Target, a capsid protein from Bacillota (possibly a single domain of it): MAVAKTKLKLFPSKLKQLDIDGQRALAMTAEELNTRVRNAQVMPFDNGTMQNENTDVDDTKAANGKVTIITTSPQARRLYFHPEYDFQTINNPNAKGNWYEDWLPGGTKQKDAAKIFGQFYKRLIG

Starting binder, a nanobody (VHH) of 114 residues: QVQLQESGGGLVQAGGSLRLSCAASGSSLVILKMGWYRQAPGKQREFVAISPALSTDYAGSVKGRFTISRDNAKNTVYLQMNSLEPEDTAVYYCNVKAGLRHYWGQGTQVTVSA

Here is the predicted structure of the unmutated complex.
Amino acid sequence: MAVAKTKLKLFPSKLKQLDIDGQRALAMTAEELNTRVRNAQVMPFDNGTMQNENTDVDDTKAANGKVTIITTSPQARRLYFHPEYDFQTINNPNAKGNWYEDWLPGGTKQKDAAKIFGQFYKRLIG
Amino acid sequence: QVQLQESGGGLVQAGGSLRLSCAASGSSLVILKMGWYRQAPGKQREFVAISPALSTDYAGSVKGRFTISRDNAKNTVYLQMNSLEPEDTAVYYCNVKAGLRHYWGQGTQVTVSA
């Protein structure tokens, strides 16, 4: 079975080359955002595997300003792109499709990534 | 190369408390997140708690009873486990992400008797 992916890219148009402290700050930002998405209880939750075991941060391209929160489960793409589905809310009361939308441009938490990155970067350059 | 030293496990009666510790050491250590997982006999390893730099998250079964915290000056993560139940009996593993790699501790046994 093909592994489906759902991604959240940080700062896709603004970060071209980062020094080592910027790369570290970006990776830390992605880990923080991944945790905040989990806390928002917005992901479809069957036995929790998609959220808990199959969602992780790919920071391998952080030097180019790219970090990605990736969910690699068979149902991830289908559930993300079908917000009209009836999602179970027993375990995650806010379960929905498009579960990254609050953190994307126009979302209620769209500034979180930049704010967190700034805090971490300032801390690292010290 | 990251070395993890876990401590704090043991035997406790139901309703009791334990505090687990995991200290990470190594040269040029930049820790992205720290966490705790557990594995009961005959079961798969399962998520318990994680702490990136600012937030925390918990498995539903431990929320309200367990608290993860970090001492970043010592690169140490703690798991305060209160109101322990026999179902919490497991080997508890520290997990640390530093750079691109996940590192795992050797595990510490927690046994909760009725």

The site lay mainly along the target helix bearing Arg24, Ala27, Glu31, Glu32, Thr35, Arg38 and Asn39, flanked by Phe120 and an acidic stretch containing Asp56 and Asp59. The starting nanobody met it with all three CDR loops and framework residue Phe47. Both chains are numbered sequentially, so binder positions do not follow an antibody scheme. All structures and binding outcomes here are computed predictions, with no affinity measurements behind them.

## Trial 1: L32K

The CDR1 mutation L32K was predicted to be deleterious. Binder Leu32 had rested against target Ala27, whereas lysine formed a salt bridge with Asp59 instead. An exposed ion pair may have been poor compensation for a nonpolar contact on the helix, and the starting design remained the running best.

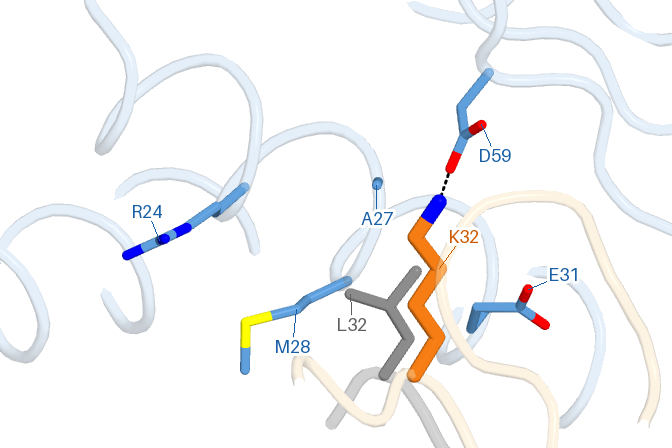
L32K near target Ala27 and Asp59, with the old side chain gray, the new one orange and target residues blue, as in all the close-ups. These views use one predicted model apiece and draw its polar contacts as dashes; the discussion ignores those that don't recur across predictions.

## Trial 2: H102N

With H102N in CDR3, predicted binding was reduced. Binder His102 had hydrogen-bonded to target Asp56, and the shorter asparagine found no lasting partner, perhaps for lack of reach. CDR2 also lost contacts with target Arg38 and Asn39. Histidine was retained.

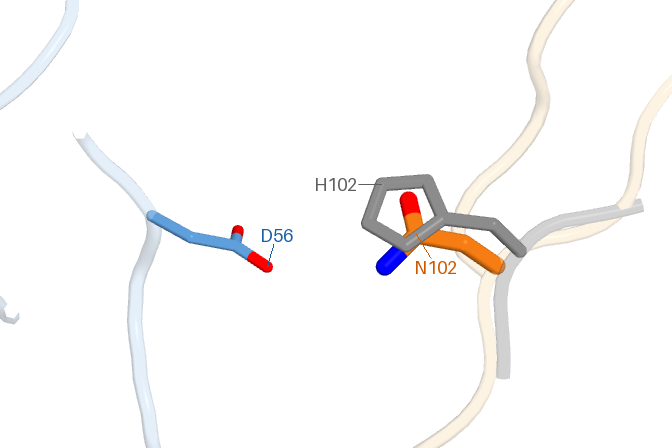
H102N beside target Asp56.

## Trial 3: K97R and L100R

Together, the CDR3 mutations K97R and L100R underperformed in silico. Binder Arg97 kept the lysine's salt bridge to target Glu31 and added Asp59, but lost the hydrogen bond to the Val57 backbone. Arg100 preserved the leucine's contacts with Asp59 and Thr60 and also engaged Asp59 by charge and through its backbone. Two arginines may have competed for one carboxylate, though neither could be blamed alone. Both were dropped.

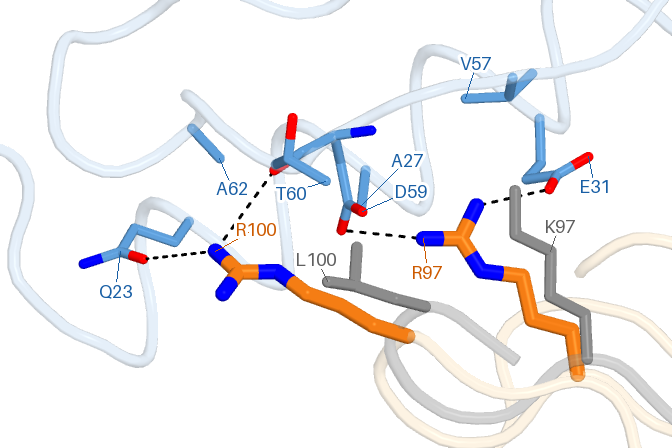
K97R and L100R with target Glu31, Val57, Asp59 and Thr60.

## Trial 4: K33R and S55Y

Pairing K33R in CDR1 with S55Y in CDR2 was predicted to be strongly deleterious. The complex could not be modelled reliably, leaving no new contacts to read. Binder Lys33 had formed salt bridges with target Glu31 and Asp56, while Ser55 had hydrogen-bonded to Glu32 beside Thr35. Either larger side chain might have crowded the helix, and neither was kept.

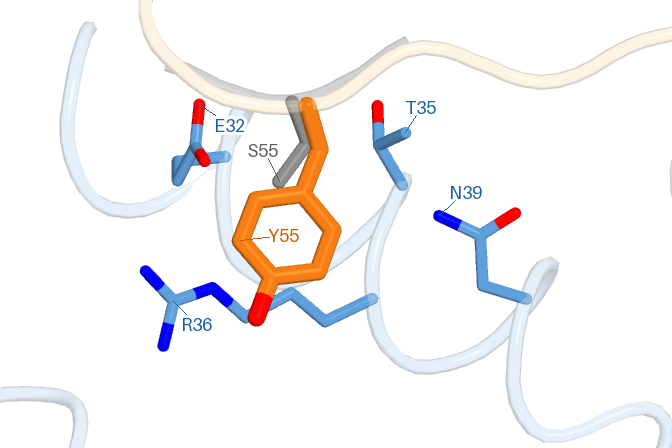
S55Y among target Glu32, Thr35, Arg36 and Asn39.

## Trial 5: A53G and K97R

Predicted binding was greatly reduced by A53G in CDR2 combined with K97R, and no dependable binding geometry emerged. Glycine removed the methyl group that binder Ala53 had set against target Phe120, and may have loosened the loop. K97R had now appeared in two losing pairs, but never alone, so its share was uncertain. The starting design stayed the running best.

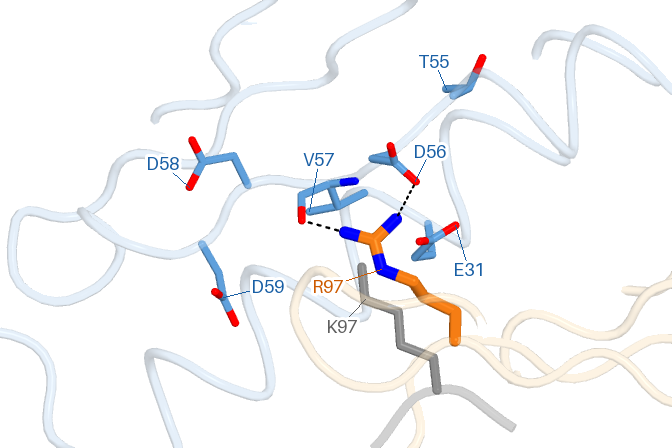
K97R near target Glu31, Asp56, Val57 and Asp59.

## Trial 6: D57N

The CDR2 mutation D57N was predicted to be beneficial. Binder Asp57 had formed a salt bridge with target Arg38 and touched Asn39. Asparagine gave up the charge but lay against both residues and hydrogen-bonded to Asn39. Unlike a carboxylate, its amide can donate a hydrogen bond, and shedding a negative charge may also have helped against a site rich in acidic residues. This design became the running best.

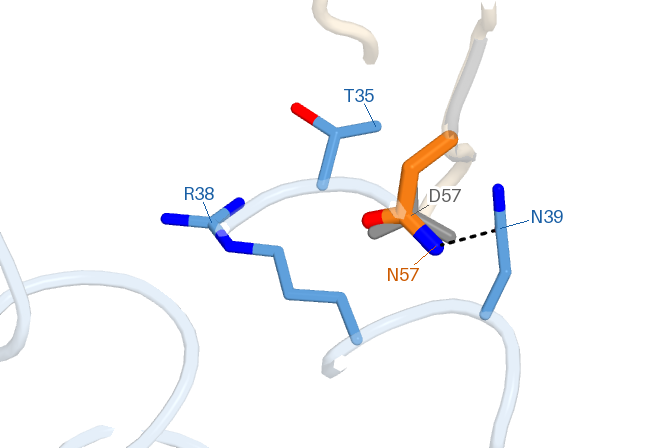
D57N with target Thr35, Arg38 and Asn39.

## Trial 7: T56L

Predicted binding was essentially unchanged by T56L in CDR2. Binder residue 56 held target Asn39 through a backbone hydrogen bond, which leucine preserved, so the side chain apparently contributed little. Elsewhere, binder Leu32 shifted from target Ala27 to Met28. The mutation was not carried forward.

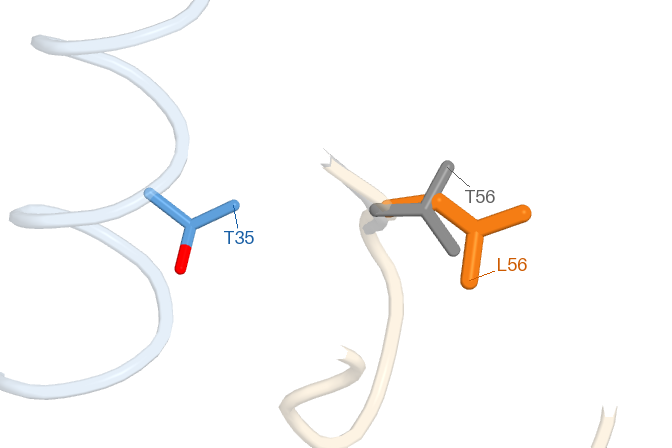
T56L near target Thr35.

## Trial 8: S28P

S28P, in CDR1, was predicted to be neutral. Neither serine nor proline made a persistent contact with the target, and the loop seemed to tolerate proline's stiffer backbone without gaining from it. The running best kept Ser28.

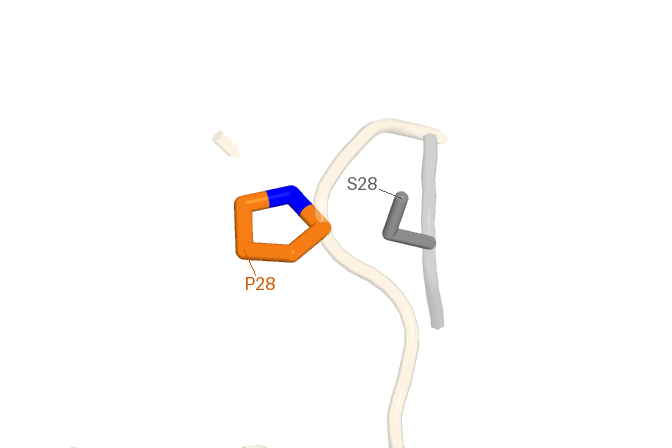
S28P, with no target residue close enough to be drawn.

## Trial 9: L32Y and T56R

The combination of L32Y and T56R underperformed by a wide margin in silico. Binder Tyr32 spread over target Arg24, Ala27, Met28 and Glu31, well beyond the leucine's footprint, and Arg56 kept the backbone bond to Asn39. However, binder Phe47 lost a backbone hydrogen bond with target Glu53, and Ile50 came away from Thr35 and Arg38. The ring may have tilted the nanobody, or Arg56 may have been repelled by nearby target arginines. Both mutations were discarded.

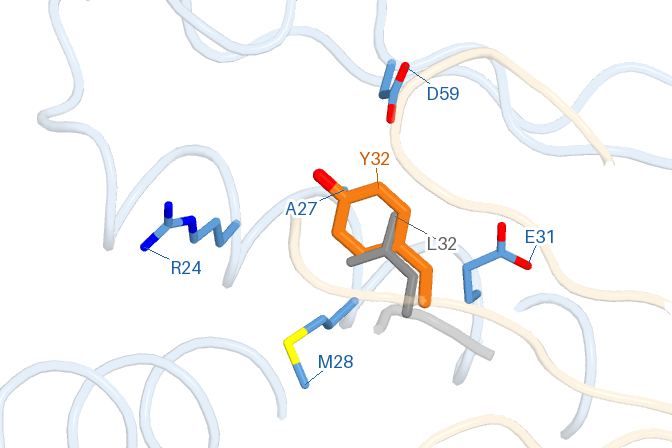
L32Y against target Arg24, Ala27, Met28 and Glu31.

## Trial 10: P52Y and K97A

When P52Y in CDR2 was combined with K97A, predicted binding was sharply reduced, and the nanobody could not be placed with confidence. Binder Pro52 had nestled against target Glu31, Glu32 and Thr35, probably leaving little room for tyrosine. Alanine could not reproduce the salt bridges from Lys97 to target Glu31 and Asp56. Either change could have accounted for the result, and neither was adopted.

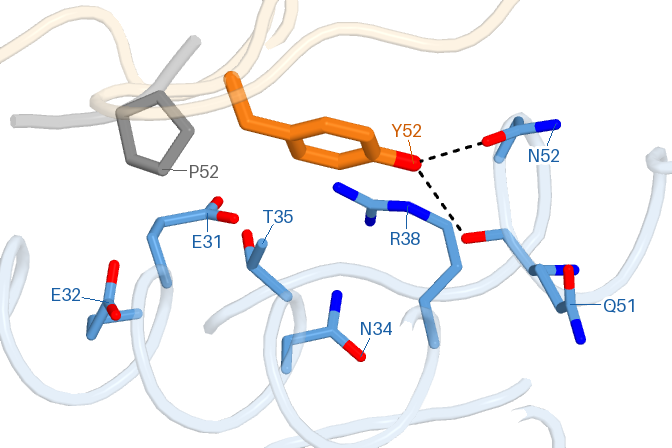
P52Y among target Glu31, Glu32, Thr35 and Arg38.

## Trial 11: P52A and R101Q

P52A together with R101Q in CDR3 outperformed the running best in silico. Binder Ala52 retained only the proline's contact with target Glu32, and residue 101 stayed clear of the target as either arginine or glutamine. Binder Leu32, Ser55 and Lys97 gained contact with target Met28, Thr35 and Glu31 respectively, while Ile50 left Thr35 and Arg38 and Lys97 lost its bond to Val57.

A smaller, less constrained residue 52 may have let the interface settle differently, but the contacts gave no clear explanation and neither mutation was tested alone. Both joined D57N in the new running best.

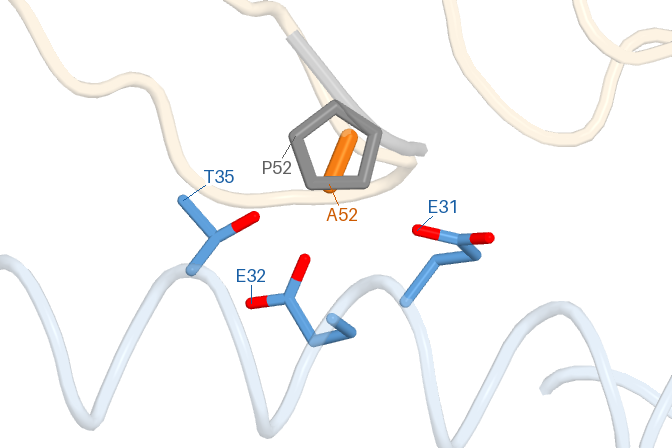
P52A with target Glu31, Glu32 and Thr35.

## Trial 12: L54N and S55Q

The adjacent CDR2 mutations L54N and S55Q were predicted to be severely deleterious, and yielded no trustworthy model of the complex. Both original binder residues had gripped target Glu32 through their backbones, with Leu54 also covering Phe120 and Ser55 adding a side-chain bond to Glu32. Losing nonpolar surface while lengthening the neighboring side chain may have unseated this turn. The pair was rejected.

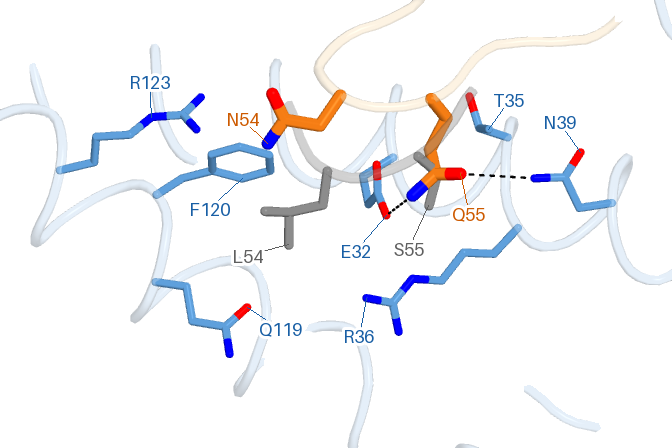
L54N and S55Q near target Glu32, Thr35 and Phe120.

## Trial 13: N57L

N57L underperformed in silico. Binder Leu57 still lay against target Arg38 and Asn39, but could not make the asparagine's hydrogen bond to Asn39. Read alongside trial 6, this suggested that the amide itself mattered, beyond the mere absence of charge. Asn57 was retained.

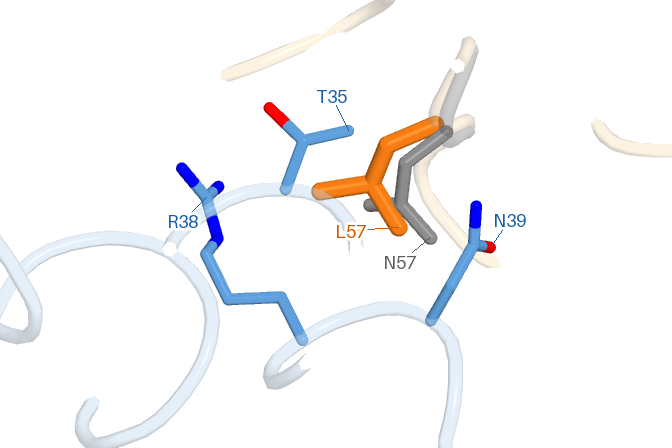
N57L with target Arg38 and Asn39.

## Trial 14: S28R and S55V

With S28R and S55V, predicted binding was heavily reduced. Binder Ser28 had only grazed target Arg24, and arginine made no lasting contact. Val55 kept the backbone bond to Glu32 and pressed against Glu32, Thr35 and Arg36, but lacked the hydroxyl that had bonded to Glu32. That loss was the more plausible cause, although the pairing left room for an effect of Arg28. Neither mutation was kept.

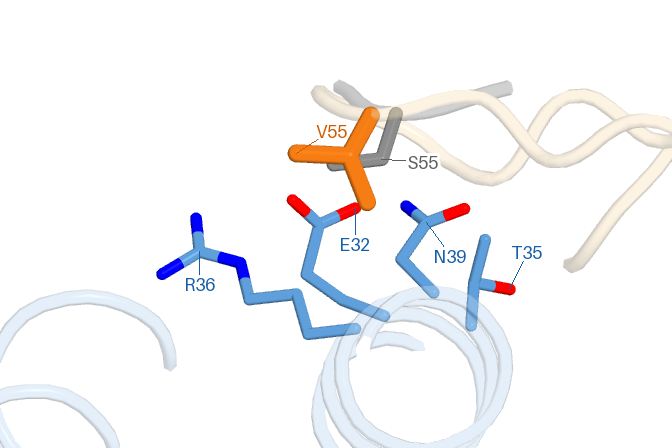
S55V among target Glu32, Thr35, Arg36 and Asn39.

## Trial 15: I31V

The CDR1 mutation I31V was predicted to be neutral. Both binder side chains only brushed target Met28, so removing one carbon probably changed little at the interface. The running best kept Ile31.

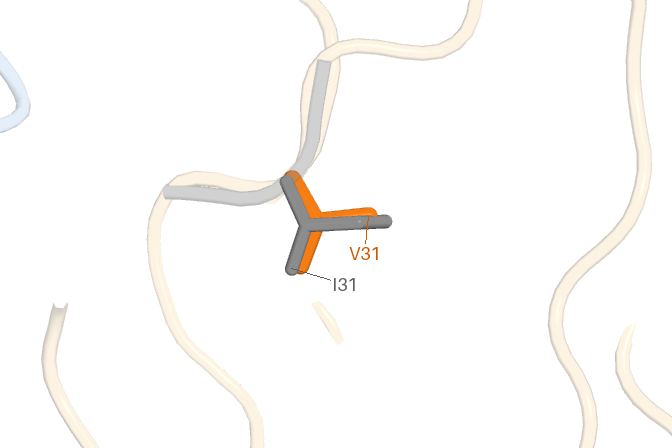
I31V, with no target residue near enough to be shown.

## Trial 16: L54N

On its own, L54N was predicted to be deleterious. Binder Asn54 kept the backbone bond to target Glu32 and still touched Phe120, but no longer leaned on Glu32, and binder Leu32 lost contact with Ala27. A polar amide was probably a poorer partner than leucine for the aromatic ring. The setback was milder than in trial 12, suggesting that S55Q had added to that one. Leu54 stayed.

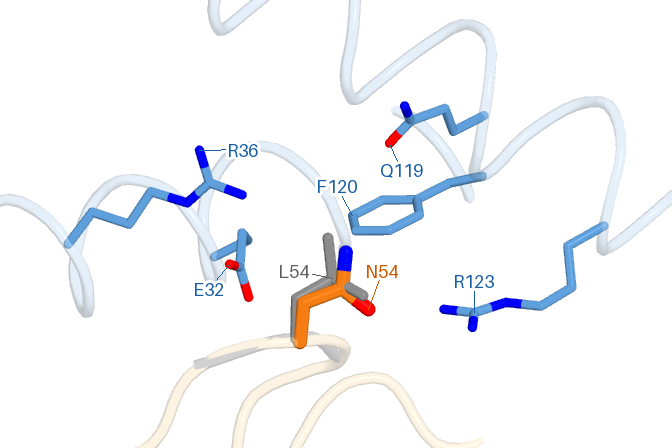
L54N near target Glu32 and Phe120.

## Trial 17: S55N

Predicted binding was reduced by S55N. Binder Asn55 preserved both the backbone and side-chain hydrogen bonds to target Glu32, but lay against Glu32 instead of Thr35. Hydrogen bonding alone therefore seemed insufficient, and serine's small size probably mattered as well. The running best was unchanged.

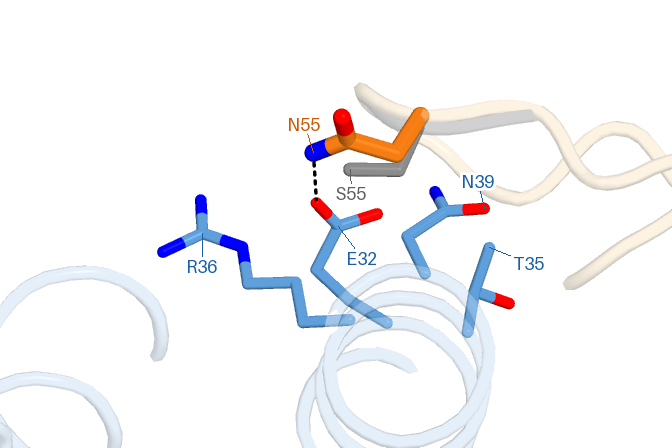
S55N with target Glu32 and Thr35.

## The final design

The best design overall came from trial 11 and carried P52A, D57N and R101Q. It outperformed the starting nanobody in silico, and its interface was predicted with moderate confidence.

Final sequence: QVQLQESGGGLVQAGGSLRLSCAASGSSLVILKMGWYRQAPGKQREFVAISAALSTNYAGSVKGRFTISRDNAKNTVYLQMNSLEPEDTAVYYCNVKAGLQHYWGQGTQVTVSA

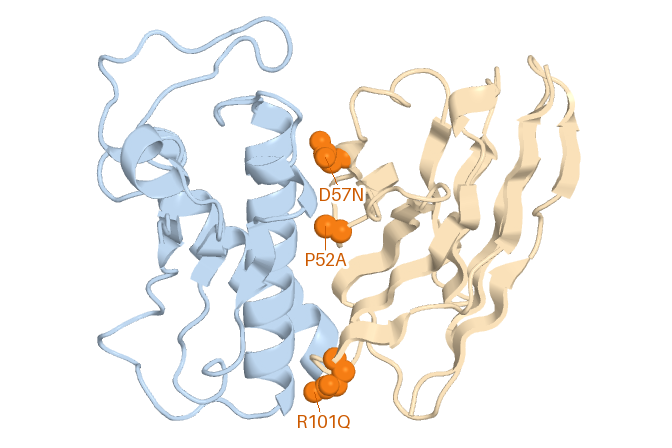
The whole final complex, with the target pale blue, the binder pale orange and the side chains that differ from the start as orange spheres.

## What the target wants from a binder

The predictions favored a compact CDR2 fitted closely to the target helix. Binder Ala53 and Leu54 supplied nonpolar cover for target Phe120, while the backbones of residues 54 to 56 bonded to Glu32 and Asn39. Position 55 favored a small hydroxyl side chain, and every design that replaced its serine fared worse. Position 57 favored a neutral amide able to bond to target Asn39. Alanine suited position 52, at least in the company of Gln101.

Outside CDR2, the favored arrangement placed binder Leu32 against target Ala27 and Met28, and Lys33 and Lys97 against Glu31, with Lys97 also reaching Asp59. The evidence for these lysines came only from paired mutations. Histidine was preferred to asparagine at binder position 102, while positions 28, 31 and 56 each tolerated a substitution without benefit.

The predictions argued against polar replacements for binder Leu32 or Leu54 and against larger side chains at position 55. Aromatic residues at 32 and 52 and additional arginines appeared only in losing pairs, and warrant caution. Extra salt bridges or a wider footprint did not by themselves improve predicted binding, whereas a small side chain with a well-placed hydrogen bond was repeatedly favored.